# Fitting a minibinder around a phenylalanine on an EF-Tu-like domain

A phenylalanine on one of the target's strands lies at the center of this site, flanked by a histidine, aliphatic side chains and a largely polar loop. The target is a translation elongation factor EFTu-like domain-containing protein, and its designed partner is a 64-residue minibinder. All structures and binding changes described here are computational predictions, not experimental observations.

Target sequence: MDNNKTKIGKITHFFDNILVAVLELTDGSVKIGDTIFIGQEETGFDQKVSSMQVDHQSVDEAKKGDEVGLKVDQAVKKGDIVYKV

Starting binder: GNELVKATLYFLIVDRNDLDKLSFEKFEIIALKGELEKLKEIVKKELEKQGYIVIQADAVVDPN

Structure prediction before any mutation:
């Protein structure tokens, strides 16, 4: 089962032109290379974190409290919960 | 409309001098709903003046 994933935050906006989401890290941190799960169990998806931006800078790690520009593999919507797997 | 709303302006931007440096800006505002598109354009022009290319700009009315 999926008991080993931890909520790190939620999607607050989605730019559909080039699949970029804004992720608010309400609960945890995330690093380049981590695998995250976005959305609900039945309709969500996993992806690897390959690129993140905080305060106009590419970063290797984003911390609780950050708002992150995140490349996403599929469309997402405001309110989708994000987990670190 | 003419109603006063809370809204967030979101901008997906790229540094003109480093096209791999993608980022975003957001601005939380209180404004007349009918003025949101004009305000979005004003902020877009300011970001361009600062050296960014604006890939996408959205204005979203916030829930109460």
């Amino acid at each position: 089962m999926d008991n080993n994933k931890t909520k790190i935050g939620k999607i607050t906006h989605f730019f559909d032109n080039i699949l970029v989401a804004v992720l608010e890290l309400t609960d945890g941190s995330v690093k380049i290379g981590d695998t995250i799960f976005i959305g609900q169990e039945e309709t969500g998806f996993d992806q690897k974190v390959s690129s993140m931006q905080v305060d106009h800078q590419s970063v290797d790690e984003a911390k609780k409290g950050d708002e992150v520009g995140l490349k996403v593999d599929q469309a997402v919507k405001k309110g989708d919960i994000v987990y670190k797997v | 409309g003419n109603e006063l709303v809370k809204a967030t302006l979101y901008f997906l931007i790229v540094d003109r001098n480093d096209l791999d440096k993608l980022s975003f800006e957001k601005f939380e505002i209180i404004a007349l709903k009918g003025e949101l598109e004009k305000l979005k354009e004003i902020v877009k022009k300011e970001l361009e003046k600062q050296g960014y290319i604006v890939i996408q700009a959205d204005a979203v009315v916030d829930p109460n």

That phenylalanine is target Phe15, and binder residues Tyr10, Leu12, Phe24 and Gln56 gather around it. Each mutant is made from the working design, meaning the best binder so far, and compared with it.

## The first strand and its surroundings

The first mutant combines Leu12Thr and Tyr52Leu. Binder Leu12, on the first strand, rests against target Phe15, Ile18 and Val20, while Tyr52, on the third, grazes target His56. Versus the starting design, the pair is predicted to bind far worse and is dropped. No reliable bound arrangement emerges. Small, polar threonine may cover the hydrophobic patch poorly, though either mutation could be responsible.

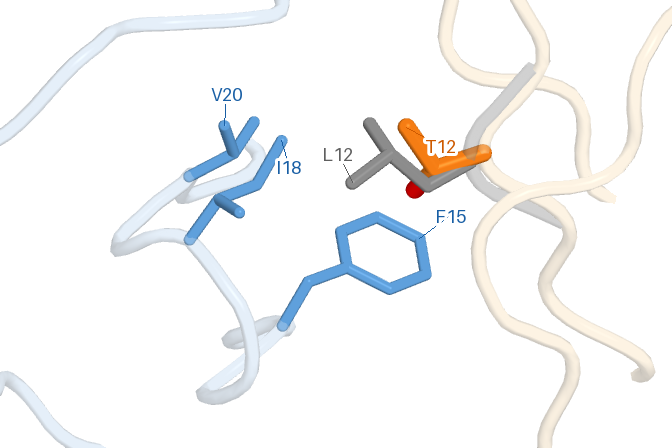
Leu12Thr overlaid on the earlier pose, with the old side chain gray, the new one orange, and target Phe15, Ile18 and Val20 blue. Throughout, dashed lines are the polar contacts of just the one model drawn; the description keeps to bonds found in a majority of the models.

Tyr10Trp enlarges a first-strand ring that lies against target His13 and Phe15. Following this mutation, the binder is expected to hold the target far more tightly, and it becomes the working design. Tryptophan keeps those contacts and adds target Thr12 and Val22. Its broad indole probably buries surface that a single ring cannot span.

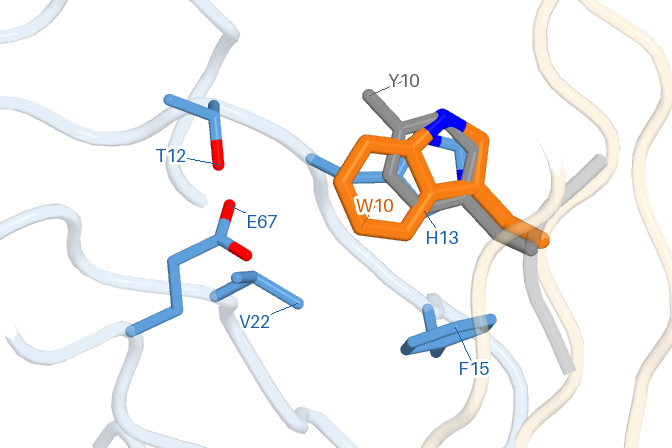
Tyr10Trp beside target Thr12, His13, Phe15 and Val22.

Phe11Met replaces a ring that skims target Phe15, and Asp58Glu lengthens a third-strand acid hydrogen-bonded to target His13. Much weaker binding is computed for the pair, so neither stays. Glu58 keeps the hydrogen bond but sits near target Asp16, suggesting charge repulsion. Binder Trp10, Phe24 and Ile55 also lose touch with target Thr12, Val68 and Ile18, respectively. Methionine's share of the damage cannot be separated.

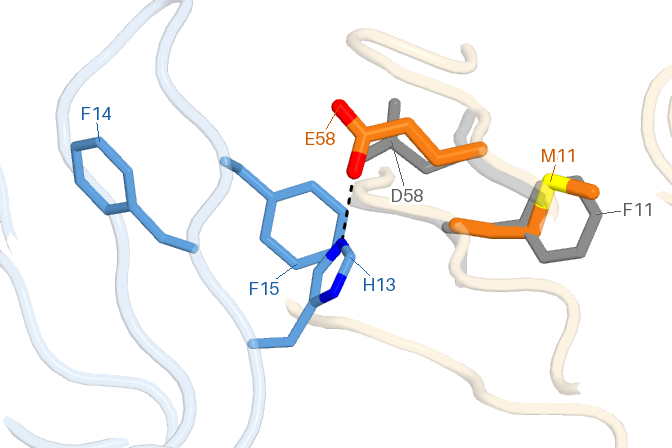
Asp58Glu and Phe11Met near target His13, Phe14 and Phe15.

The binder is next altered by Trp10His, shrinking the ring that reaches target Thr12 and Val22, and Lys26Asn, replacing the second-strand lysine salt-bridged to target Glu67. Its modelled grip loosens, and both are discarded. His10 retains only target His13 and Phe15, Asn26 merely brushes target Val22 and Glu67, and binder Ile55 leaves target Ile18. Reduced coverage and the missing charge pair may both contribute.

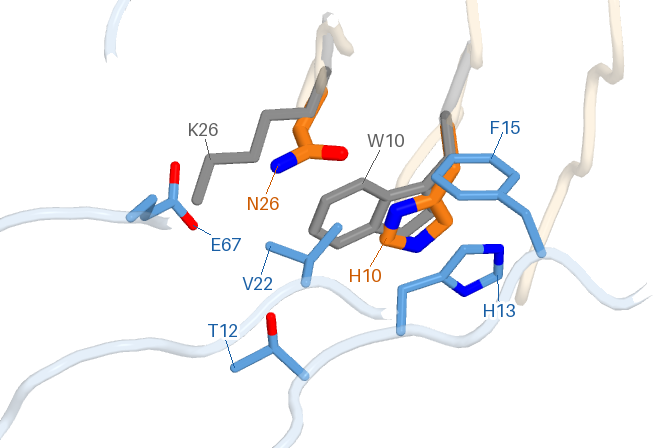
Trp10His and Lys26Asn with target Thr12, His13, Phe15, Val22 and Glu67.

Tyr52Arg puts a positive charge where the binder lightly touches target His56. The calculations indicate that it disfavors complex formation, so tyrosine remains. Arginine makes similarly faint contact, while binder Phe24 loses target Val68. These small differences offer no clear explanation.

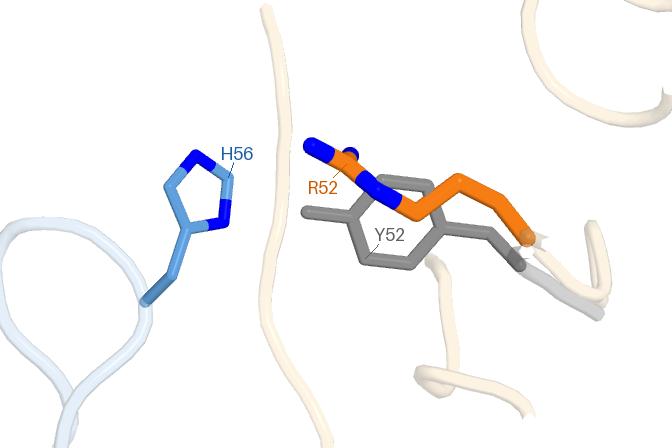
Tyr52Arg beside target His56.

Trp10Leu substitutes an aliphatic side chain for the indole spanning target Thr12, His13, Phe15 and Val22. Relative to the working design, it is predicted to bind far worse and is set aside. Leucine reaches only target His13 and Phe15, and binder Phe24 again loses target Val68. Hydrophobicity without reach appears insufficient here.

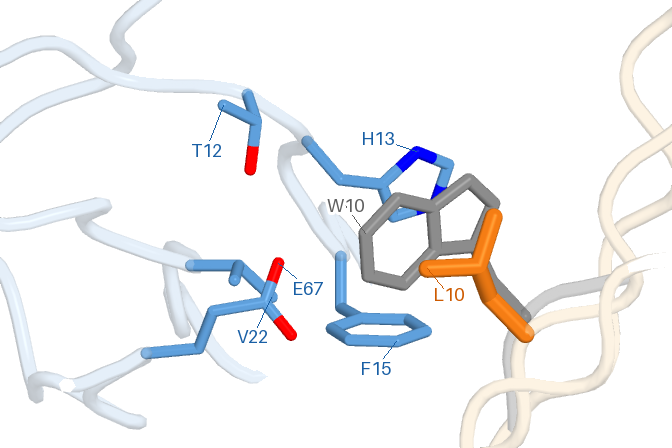
Trp10Leu against target Thr12, His13, Phe15 and Val22.

## The rim and the aromatic center

Lys6Arg and Phe11Tyr both alter the first strand, where Lys6 has no lasting target contact and Phe11 just meets target Phe15. Versus the working design, this mutant is predicted to bind better, and both mutations are carried forward. Arg6 still lacks a steady partner and Tyr11 remains peripheral, so the contacts neither explain the gain nor assign it to one mutation.

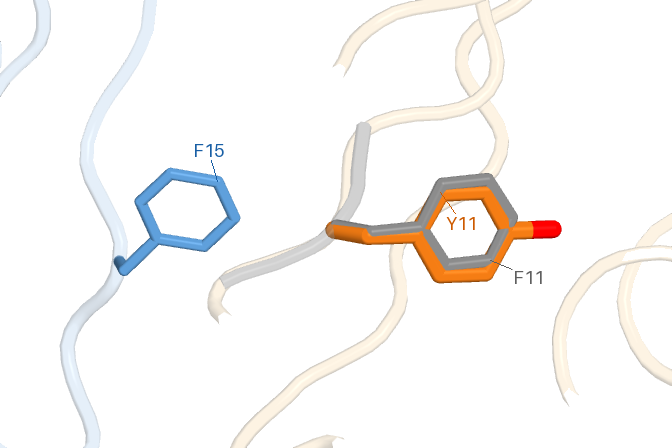
Phe11Tyr next to target Phe15.

Asn17Lys adds a charge at a binder loop position with no persistent target contact. Following this mutation, the binder is expected to bind about as tightly as before, and the working design keeps asparagine. Lysine finds no regular partner either, which probably accounts for the indifference.

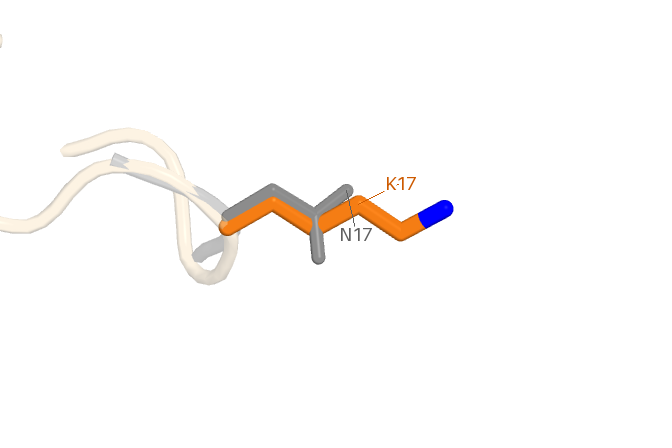
Asn17Lys in the binder, with no target residue near enough to draw.

Trp10Tyr and Tyr11Phe restore the starting rings, replacing the indole that extends to target Thr12 and Val22 and the tyrosine that grazes target Phe15. The computed result is much weaker binding, and the reversal is rejected. Tyr10 covers only target His13 and Phe15, while Phe11 stays marginal. Given the earlier single mutants, position 10 is the likelier cause.

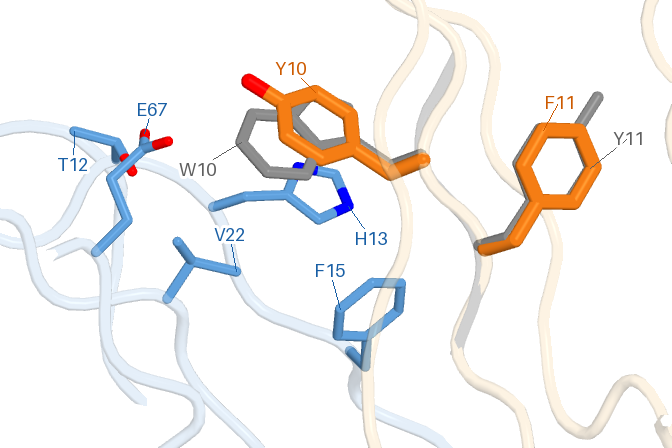
Trp10Tyr and Tyr11Phe with target Thr12, His13, Phe15 and Val22.

## Across the binder's sheet

Binder Phe24, on the second strand, lies over target Phe15, Val22, Glu67, Val68 and Gly69. One mutant pairs Phe24Asn with Asp58Glu, at the hydrogen bond to target His13. Its predicted grip loosens greatly, and it is not kept. The complex cannot be placed with confidence. A small amide would plausibly leave the ring's footprint uncovered, although Glu58 may also be costly.

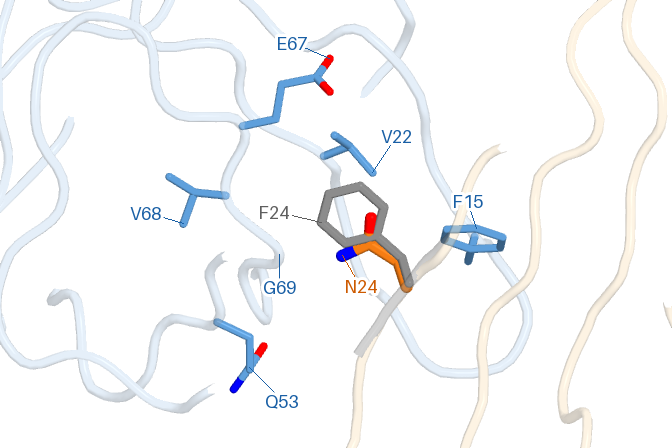
Phe24Asn among target Phe15, Val22, Glu67, Val68 and Gly69.

Leu12Ile and Phe24Ile introduce beta-branched side chains at positions that both contact target Phe15. The calculations indicate that they strongly disfavor complex formation, so the working design stands. Ile12 keeps leucine's partners, but Ile24 loses target Glu67 through Gly69. Binder Trp10 and Leu22 part from target Thr12 and Ile18, respectively, and binder Ile55 loses its backbone hydrogen bond to target Asn17. A flat ring may suit the shallow surface over a glycine, though neither mutation is isolated.

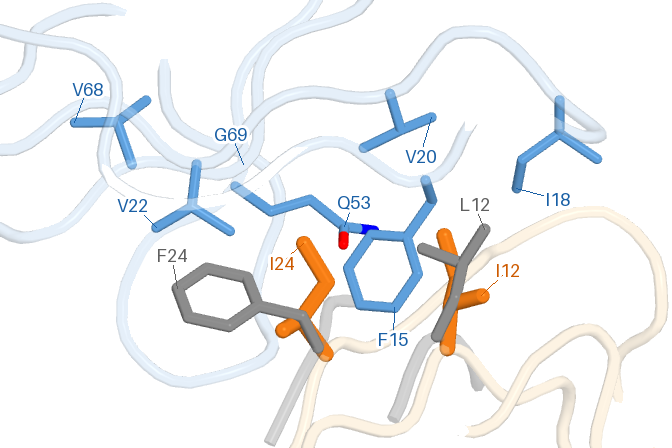
Phe24Ile and Leu12Ile with target Phe15, Ile18, Val20, Val22, Val68 and Gly69.

Trp10Leu now recurs in the binder carrying Arg6 and Tyr11, where the indole still stretches from target Thr12 to Val22. Relative to this working design, predicted binding is far worse, and tryptophan stays. Leucine again touches only target His13 and Phe15, supporting the inference that reach matters.

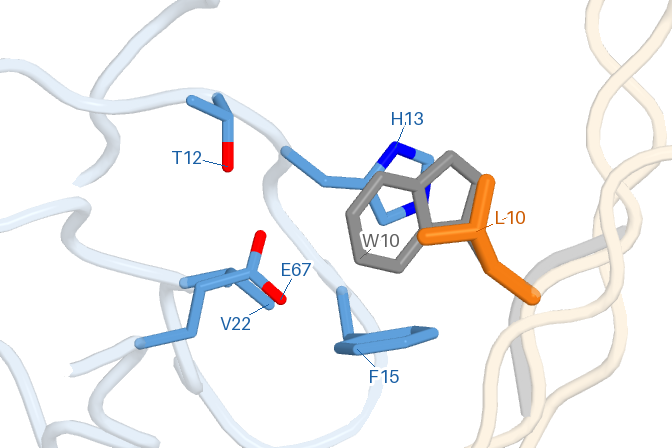
Trp10Leu near target Thr12, His13, Phe15 and Val22.

Ile13Met changes a first-strand residue in slight contact with target His56, and Glu46Arg reverses a helix charge that has no steady target partner. Versus the working design, the pair is predicted to bind better, and both are adopted. Met13 still only brushes the histidine, and Arg46 gains no lasting contact. Altered internal packing or long-range electrostatics might help, but the contacts give no answer.

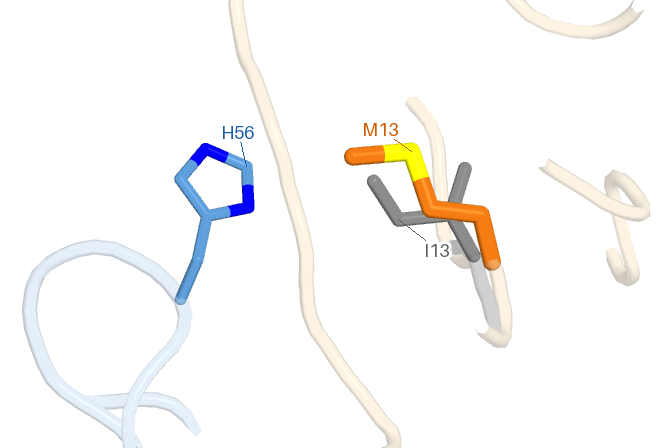
Ile13Met beside target His56.

Lys26His and Asp58Gly replace the binder's salt-bridge partner for target Glu67 and its hydrogen-bond partner for target His13. Following these mutations, the binder is expected to bind far less tightly, and neither is retained. With no dependable structure, the cause is uncertain. Mostly neutral histidine is a poor stand-in for lysine, while glycine removes the carboxylate and may destabilize the strand.

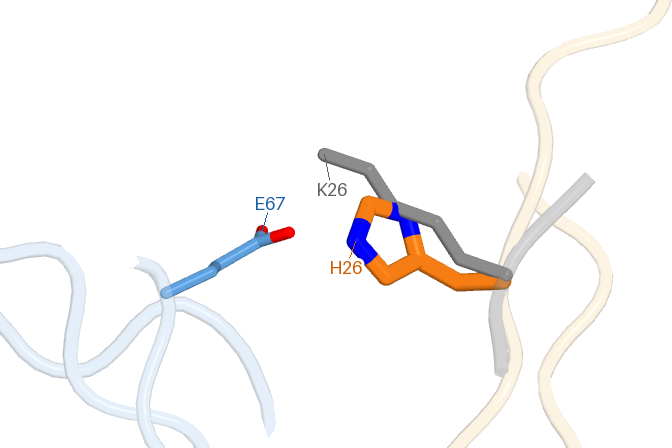
Lys26His overlaid on the earlier pose, beside target Glu67.

Phe24Thr shrinks the side chain covering target Phe15, Val22 and Glu67 through Gly69, while Asp58Tyr puts a ring in place of the acid bonded to target His13. Much weaker binding is computed, and the mutant is dropped. Its position on the target is unresolved. Lost packing at 24 and crowding at 58 are both plausible.

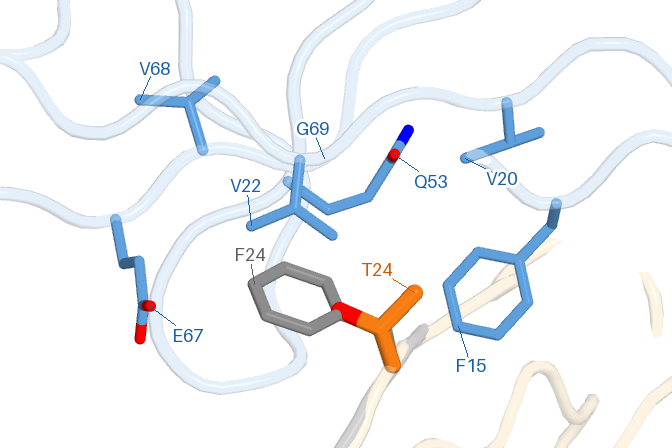
Phe24Thr overlaid on the earlier pose, with target Phe15, Val22, Glu67, Val68 and Gly69.

The binder is altered by Trp10Gln and Leu12Tyr. In the current working design, Trp10 contacts target His13, Phe15 and Val22, and Leu12 contacts target Phe15, Ile18 and Val20. The modelled grip loosens sharply, so both mutations are discarded. No trustworthy complex is obtained. Glutamine probably sacrifices aromatic packing, and tyrosine may be too bulky for leucine's place.

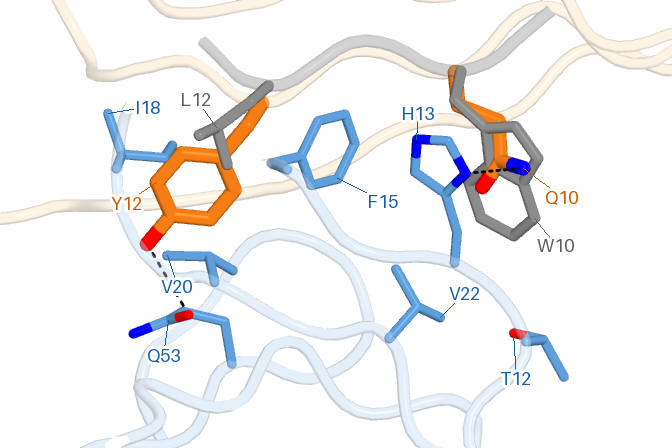
Trp10Gln and Leu12Tyr with target His13, Phe15, Ile18, Val20 and Val22.

## The whole interface

The best design carries Lys6Arg, Tyr10Trp, Phe11Tyr, Ile13Met and Glu46Arg. It is predicted to bind far better than the starting binder, with a confidently modelled interface.

Final binder: GNELVRATLWYLMVDRNDLDKLSFEKFEIIALKGELEKLKEIVKKRLEKQGYIVIQADAVVDPN

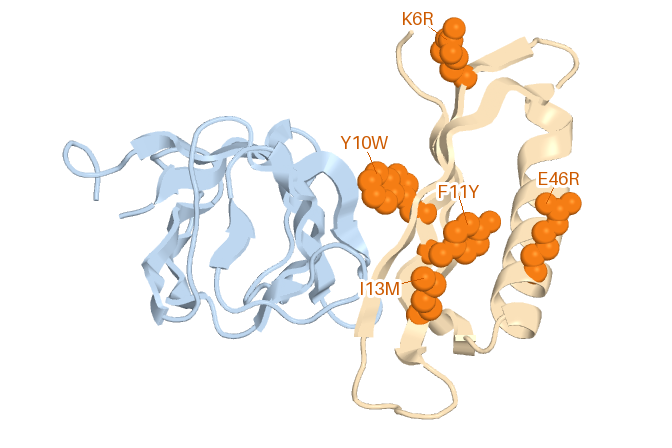
The final complex, with the target pale blue, the binder pale orange, and side chains that differ from the start as orange spheres.

The predictions favor a hydrophobic cluster around target Phe15. The clearest preference is for tryptophan at binder position 10, which reaches target Val22 where tyrosine, histidine and leucine do not. Phenylalanine at 24 and leucine at 12 complete the cluster, though the evidence for them comes from paired mutations.

Around this center, the favored design keeps binder Lys26 paired with target Glu67 and the short Asp58 bonded to target His13. It also retains hydrogen bonds from residues that were never varied: binder Ser23 and Glu25 to target His56, and binder Ile55 and Gln56 to the target's Asp16–Asn17 loop. Outside the binder's core contacts, Arg6 with Tyr11 and Met13 with Arg46 are favored as pairs, for unclear reasons.

The predictions argue against smaller side chains at binder positions 10 and 24 and against arginine at 52. More tentatively, they discourage removing the charge at 26 or extending the acid at 58 toward target Asp16.